# Reshaping a nanobody against a bacterial NIPSNAP domain-containing protein

A proline stands out among the glutamines and charged side chains of this mostly helical site on a bacterial NIPSNAP domain-containing protein. The binder is a nanobody. Every structure and effect on binding here comes from computation rather than experiment.

Target sequence: MITVVRTFDVQHGKLQEAIAWATKMAAYQKETGSPSQPSVVRNINGAIDQLYYVVNWESLAIWEEWIKKGRQDPQLQQLLAERDTVFVAETVNLYETVG

Starting nanobody: EVQLVESGGGQVETGGSLRLSCQASGSTSSIDSMAWFRQRPGKEREFVATIIVEGDAATYGSSVKGRFTISRDNAKSTVYLQMNSLKPEDTAVYYCYALGFFGRSWGQGTQVTVSS

Backbone model:
């Protein structure tokens, strides 16, 4: 199992807009048949302007196929473009389940 | 890397038309989609339109749907925004955006002013 974690640095004062964006992205993934529900969490200690978007995938191949389909979907491309109006930075980490 | 240069902005009367262009250069074969955003005075940047490079499927913001058309010329790596039936509310700096394998890129913006 592959866990993809996107860590977003939110523009100061835009946390509610960031949550709204992440909610739209999660709804999109649910409507397009993502195999798992995204988890959206915020940092409440330390860097409080951070939002985490967490998705588990059965394999890297399944995750890559979902991305390839999204390249041809103007709704996804619009959502991805909109994130730059809310976030100042994004880091993507891929984790493999070992236990 | 992809660089984007907008052109075609200017002043136009209410009800008029204007066509914006955005020329992409650099790693243009890696672009998946191009888009237009705008920033109205005192407002946040907002989505206007996007187009998929393969197949030219497009979406539009609700305030511009039916009035604006996004299109592209693949041979020139150029995206266009045809703006018809312009309103004073369309006054903004318009930004080109590209997303793809390279990541993402913004243009410098072009000013559109719609006078009453």
């Amino acid at each position: 199992m592959i866990t993809v974690v996107r860590t977003f640095d939110v523009q100061h004062g835009k946390l509610q807009e960031a949550i709204a964006w992440a909610t739209k992205m999660a709804a999109y993934q649910k409507e397009t048949g993502s195999p798992s529900q995204p988890s959206v969490v915020r940092n409440i200690n330390g860097a409080i302007d951070q939002l985490y978007y967490v998705v588990n995938w059965e394999s890297l191949a399944i995750w890559e196929e979902w991305i390839k389909k999204g390249r041809q979907d103007p709704q996804l491309q619009q959502l991805l473009a909109e994130r730059d109006t809310v976030f100042v930075a994004e880091t993507v980490n891929l984790y493999e389940t070992v236990g | 890397e992809v660089q984007l240069v907008e052109s075609g902005g200017g002043q136009v009367e209410t009800g008029g038309s204007l066509r914006l262009s955005c020329q992409a250069s650099g790693s243009t074969s890696s672009i998946d989609s191009m888009a237009w955003f705008r920033q109205r005075p005192g407002k946040e940047r907002e989505f206007v339109a996007t187009i998929i490079v393969e197949g030219d499927a497009a979406t539009y913001g609700s305030s511009v749907k039916g009035r604006f058309t996004i299109s592209r010329d693949n041979a020139k790596s150029t995206v266009y925004l045809q703006m018809n039936s312009l309103k004073p509310e369309d006054t903004a700096v318009y930004y080109c955006y590209a997303l793809g394998f390279f990541g993402r890129s913004w243009g410098q913006g072009t000013q559109v002013t719609v006078s009453s």

Numbering is sequential along each chain, not an antibody scheme. In the starting model, the binder's CDR2 surrounds that proline, target P74, while CDR1 meets target R71 and Q77. Framework residues F47 and F37 cover the target helix from Q78 to T85, and CDR3 reaches target L80, A81 and D84. Each variant is built on the current lead, the best design so far, and compared with it.

## F101E/R104K

This pair of CDR3 substitutions is predicted to be helpful. Binder F101 has no steady partner, whereas E101 lies against target R71 and forms a salt bridge. K104 keeps the old arginine's bridge to target D84, drops the one to E90, and avoids the like charge of R83. Framework W106 also gains contact with target T85. Better charge matching is a plausible reason, though neither substitution is tested alone. Both carry forward.

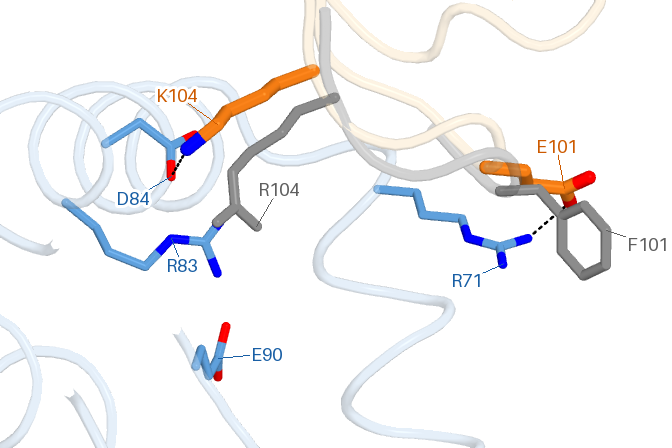
F101E/R104K near target R71, R83, D84 and E90, with old side chains gray, new ones orange and target residues blue. Throughout, dashed lines are the polar contacts of just the one model drawn; the discussion ignores those that don't recur across predictions.

## A58R/T59P

The calculation strongly disfavors these CDR2 substitutions. In the current lead, binder A58 only grazes target P74, but T59 rests on it and hydrogen bonds to target Q78. The variant cannot be placed reliably. Proline may distort the backbone, or the long arginine may fit poorly.

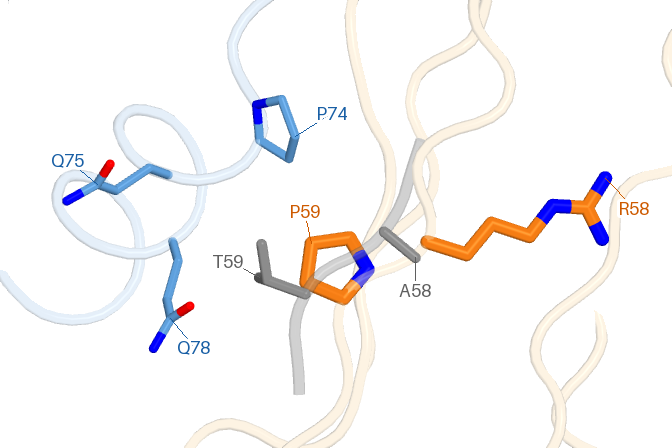
A58R/T59P beside target P74, Q75 and Q78.

## T50Y/A58L

Enlarging two CDR2 residues with T50Y/A58L is predicted to be very harmful. Binder T50 sits just within reach of target Q77 and Q78, as A58 does of target P74. No dependable complex emerges, so crowding of the helix by the tyrosine ring is only a guess.

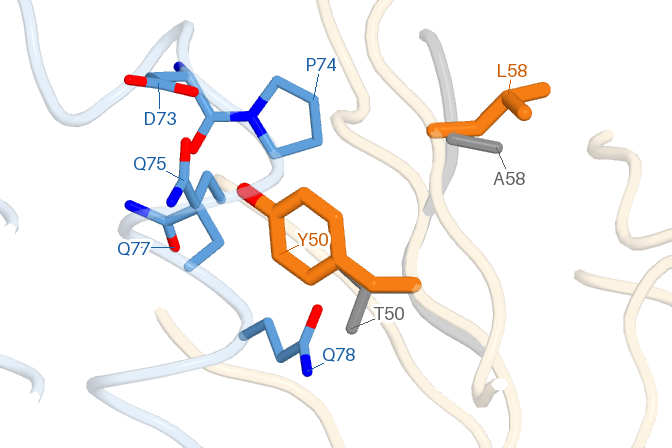
T50Y/A58L laid onto the earlier design's pose, near target P74, Q77 and Q78.

## T28V

T28V is predicted to be harmless, with no real gain. Neither threonine nor the similarly shaped valine makes lasting target contact from this CDR1 position, so the hydroxyl probably matters little. The current lead keeps T28.

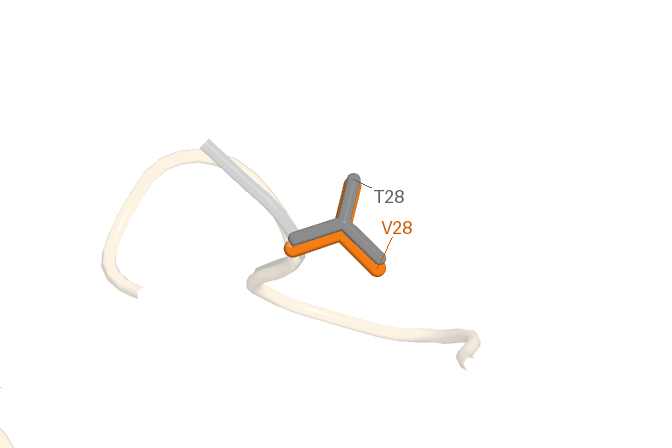
T28V, with no target residue close enough to draw.

## S33P

S33P is strongly disfavored by the calculation. The binder's CDR1 serine nestles against target Q77 and hydrogen bonds to it, and with proline there is no convincing binding arrangement. This single substitution shows that the position is sensitive. Proline both removes the hydroxyl and constrains the backbone, and either could be responsible.

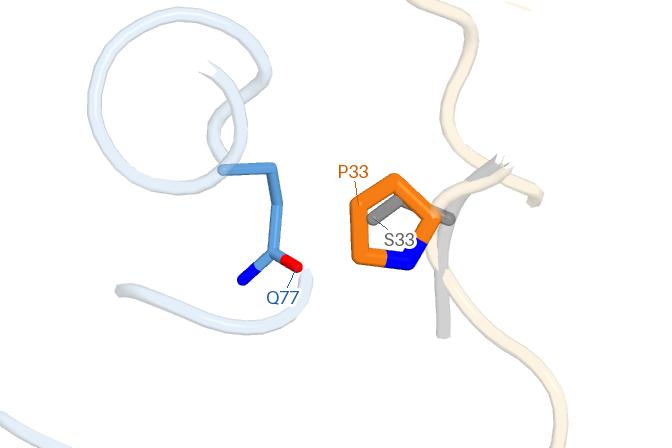
S33P superimposed on the earlier design's pose, beside target Q77.

## S33N/T50M

The prediction for S33N/T50M is that it is very harmful. Both binder positions face target Q77, one from CDR1 and one from CDR2, and both new side chains are longer. They may overfill the space around that glutamine, although the variant's placement is too uncertain to confirm this.

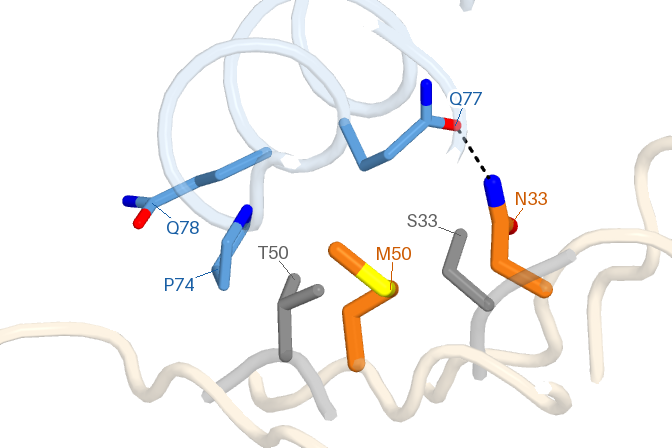
S33N/T50M with target P74, Q77 and Q78.

## D32V/Y97N

This variant is heavily disfavored. In the current lead, D32 of CDR1 leans on target R71, while Y97 of CDR3 covers target A81 and D84 and hydrogen bonds to the latter. Valine removes a negative charge beside an arginine, and asparagine lacks tyrosine's reach and flat surface. Either loss could explain why no trustworthy complex is found.

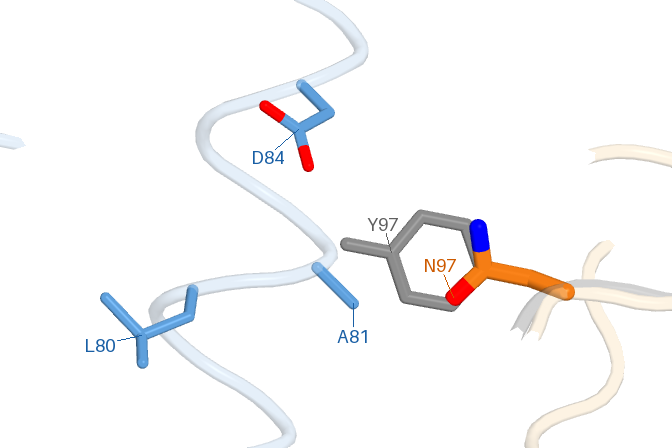
Y97N laid onto the earlier design's pose, near target L80, A81 and D84.

## I52V/A57G

The calculation favors trimming CDR2 with I52V/A57G. Binder V52 retains isoleucine's contacts with target Q72, D73, P74 and Q77, while G57 only skims the proline that alanine rests on. Binder T50 now settles against target Q77 and Q78, although E101 loses its close packing with target R71, and W106 with target T85. Smaller side chains may let CDR2 seat better around the proline. Both substitutions join the current lead.

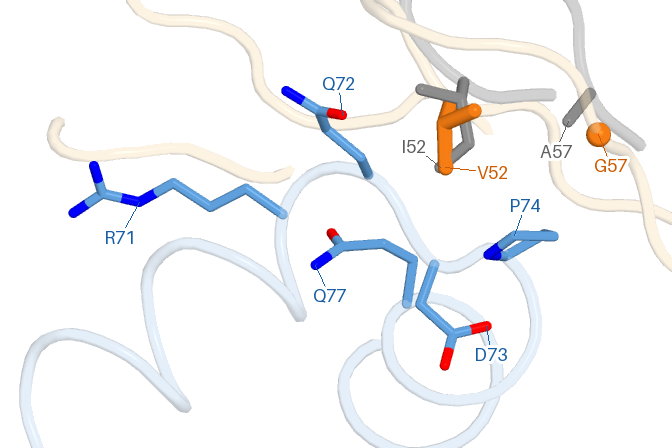
I52V/A57G among target R71, Q72, D73, P74 and Q77.

## T50I/L99A

Together, T50I and L99A are predicted to be harmless, and they are not adopted. In CDR2, I50 meets target Q77 and Q78 just as threonine does, so a similarly branched side chain seems to fit. In CDR3, A99 gives up leucine's contact with target L80, and binder V52 also loses target D73. The L80 contact may be dispensable, or the isoleucine may offset its loss.

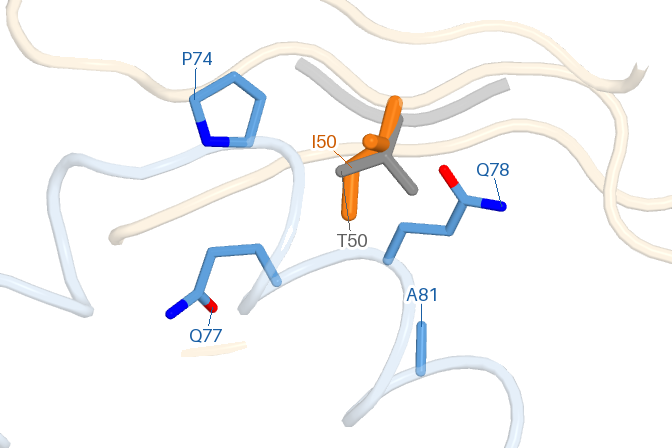
T50I facing target P74, Q77, Q78 and A81.

## G103V

G103V is predicted to be helpful and enters the current lead. Neither residue at this CDR3 position steadily touches the target. Elsewhere, binder W106 regains target T85, but like charges also draw closer: binder E44 to target E17, and binder K104 to target R83. These contacts do not clearly explain the gain. Valine may restrict a flexible loop in a useful way.

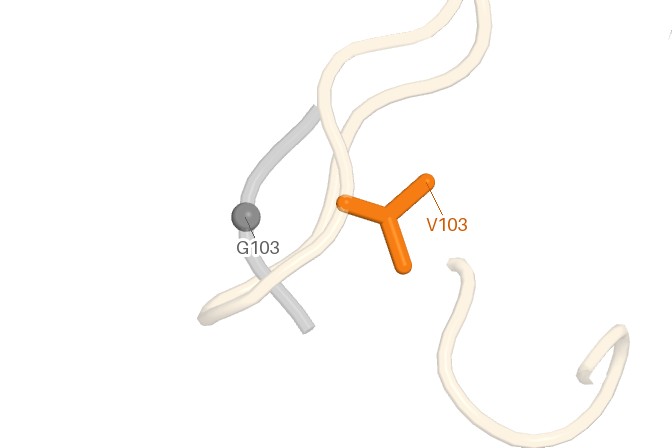
G103V, with no target residue near enough to be shown.

## M34V/G55S

The calculation is indifferent to M34V/G55S, so neither is kept. CDR1 position 34 stays clear of the target, and S55 in CDR2 brushes target Q72 as lightly as glycine does. Binder E54 gains a hydrogen bond to Q72 and E44 moves away from target E17, while V52 loses target Q77. These shifts may cancel out.

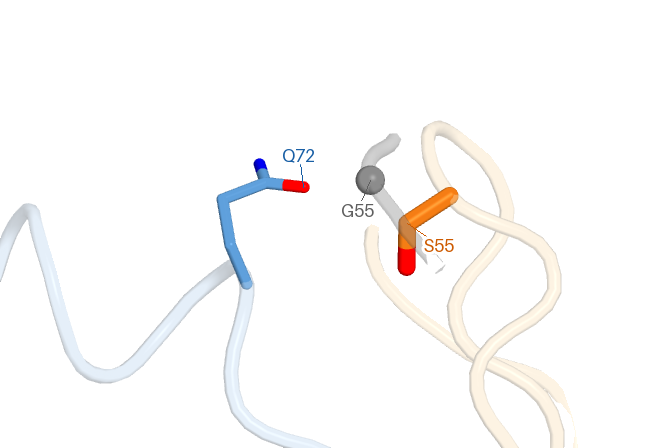
G55S next to target Q72.

## G55S/F102G

This combination is predicted to be very harmful. Binder position 55 loses its faint touch on target Q72, V52 again loses target Q77, and CDR3 position 102 has no stable target contact before or after. Since G55S is tolerated alongside M34V, suspicion falls on F102G. The contacts offer little explanation, but the phenylalanine may support the shape of CDR3.

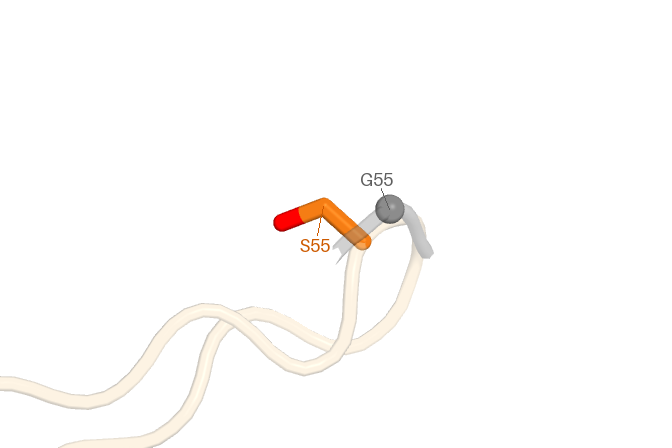
G55S with the old binder laid onto the new pose and no target residue in drawing range.

## G55R/L99I

G55R/L99I is strongly disfavored by the calculation. Binder R55 makes fuller contact with target Q72 than glycine does, and I99 still meets target L80, so lost contacts cannot account for the result. A bulky residue may strain the CDR2 turn, or isoleucine's branching near the backbone may disturb CDR3.

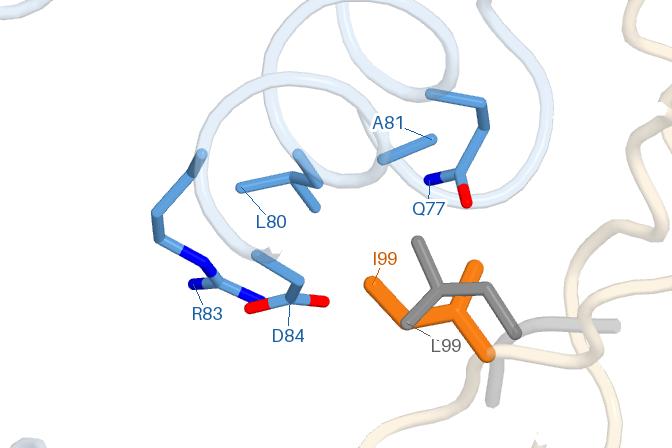
L99I near target Q77, L80, A81, R83 and D84.

## T59V

T59V comes out as harmless in the prediction but is not carried forward. In CDR2, threonine touches target P74 and Q75 and hydrogen bonds to Q78, whereas valine simply lies against P74 and Q78. Binder T50 also loses target Q77. The hydrogen bond appears replaceable, which suggests that its loss alone does not explain A58R/T59P.

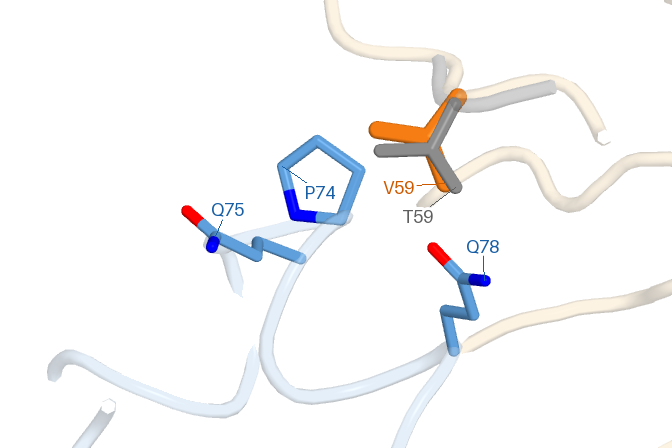
T59V alongside target P74, Q75 and Q78.

## G55A/Y97F

The calculation disfavors G55A/Y97F. Binder A55 remains at the fringe of target Q72. F97 keeps the ring against target A81 and D84 but cannot hydrogen bond to the aspartate, and binder W106 slips off target T85. The missing hydroxyl is a likely cause, though the alanine may contribute.

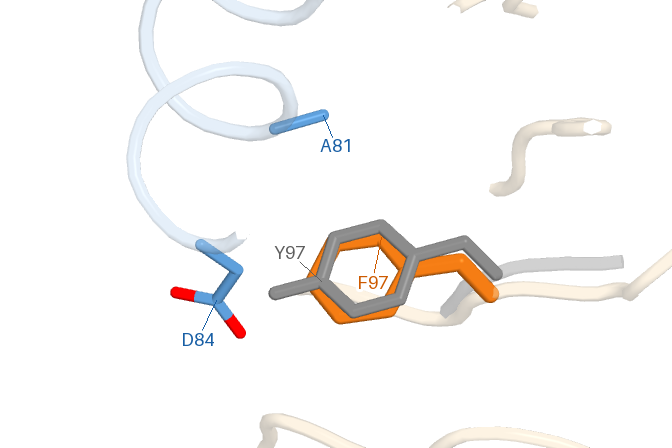
Y97F against target A81 and D84.

## T50Q/E54N

These two CDR2 substitutions are predicted to be very harmful. In the current lead, binder T50 sits against target Q77 and E54 hardly reaches target Q72. The variant has no reliable docking geometry. Glutamine, like tyrosine and methionine, may be too long for position 50, although each is tried with a second substitution.

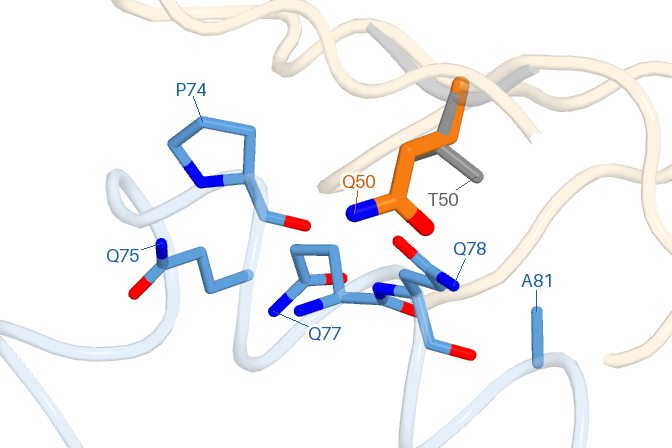
T50Q overlaid on the earlier design's pose, near target P74, Q77, Q78 and A81.

## S33T/Y97S

The calculation heavily disfavors S33T/Y97S. It alters two hydrogen-bonding residues, binder S33 at target Q77 and binder Y97 at target D84, and yields no credible complex. Both replacements retain a hydroxyl, but threonine adds a methyl in a possibly tight spot, and serine is probably too short to stand in for tyrosine.

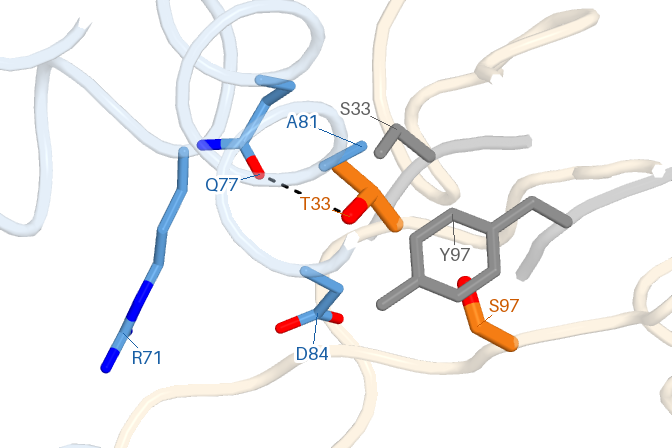
S33T/Y97S placed on the earlier design's pose, with target R71, Q77, A81 and D84.

## S33N/G57L

S33N/G57L is predicted to be very harmful. Binder N33 still touches target Q77 but loses the hydrogen bond, and T50 loses its contact with that glutamine. L57 reaches target P74 and binder E54 gains a hydrogen bond to target Q72, without rescuing the variant. A disturbed fit around Q77 is a reasonable inference, though bulk at position 57 may also hurt.

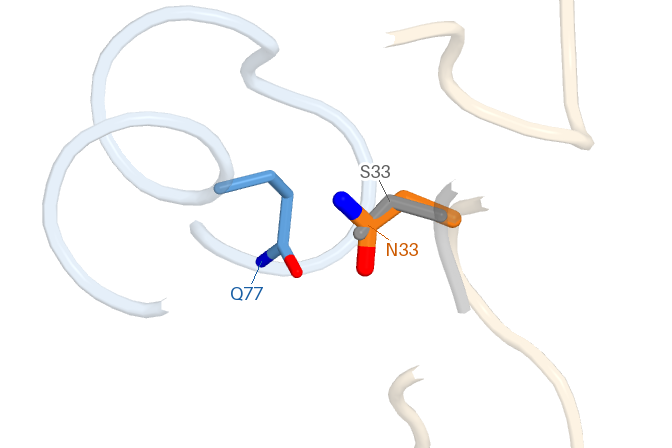
S33N beside target Q77.

## L99I/K104D

This CDR3 pair is strongly disfavored. Binder I99 contacts target A81 as well as L80, but D104 replaces the salt bridge to target D84 with two neighboring negative charges. Binder W106 also loses target T85. Repulsion is the natural explanation, yet both variants containing L99I fare badly, so that substitution may share the blame.

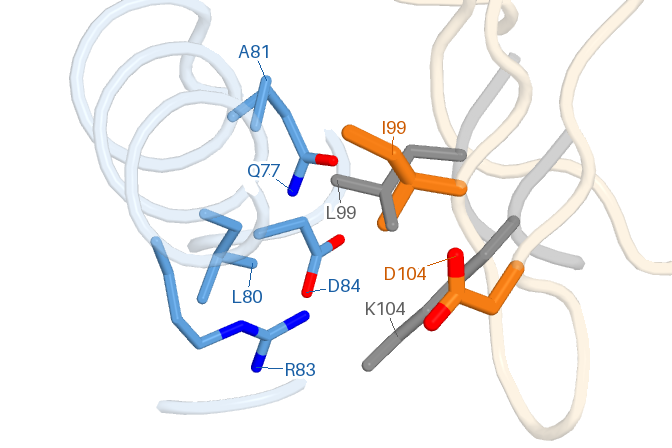
L99I/K104D with target L80, A81, R83 and D84.

## The final design and what this target wants

The best design overall is I52V/A57G/F101E/G103V/R104K. The calculation strongly favors it over the start, and its predicted interface is moderately confident.

Final sequence: EVQLVESGGGQVETGGSLRLSCQASGSTSSIDSMAWFRQRPGKEREFVATIVVEGDGATYGSSVKGRFTISRDNAKSTVYLQMNSLKPEDTAVYYCYALGEFVKSWGQGTQVTVSS

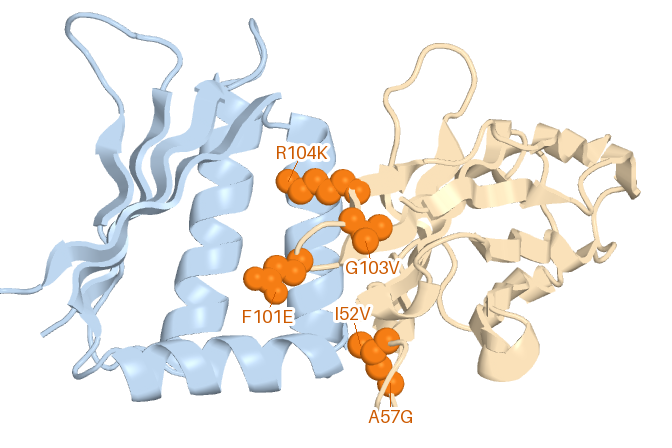
The final complex, with the target pale blue, the binder pale orange and the side chains that differ from the start as orange spheres.

Around target P74, Q77 and Q78, the predictions favor compact binder side chains: serine at 33 to hydrogen bond with Q77, threonine or possibly isoleucine at 50, valine at 52 paired with glycine at 57, and threonine or valine at 59.

Farther along the helix, they favor tyrosine at binder position 97, with its ring over target A81 and a hydrogen bond to D84. They also favor opposite charges across the interface, with binder E101 facing target R71 and binder K104 facing target D84. Framework F37, F47 and W106 supply aromatic contacts and E44 pairs with target K14, but none of these is varied. Within CDR3, V103 and probably F102 matter without steady target contact.

The predictions argue against proline at binder position 33, and every other replacement tried there also belongs to a disfavored variant. On the less certain evidence of paired substitutions, they discourage long side chains at 50, proline at 59, loss of tyrosine at 97, isoleucine at 99, glycine at 102 and a negative charge at 104.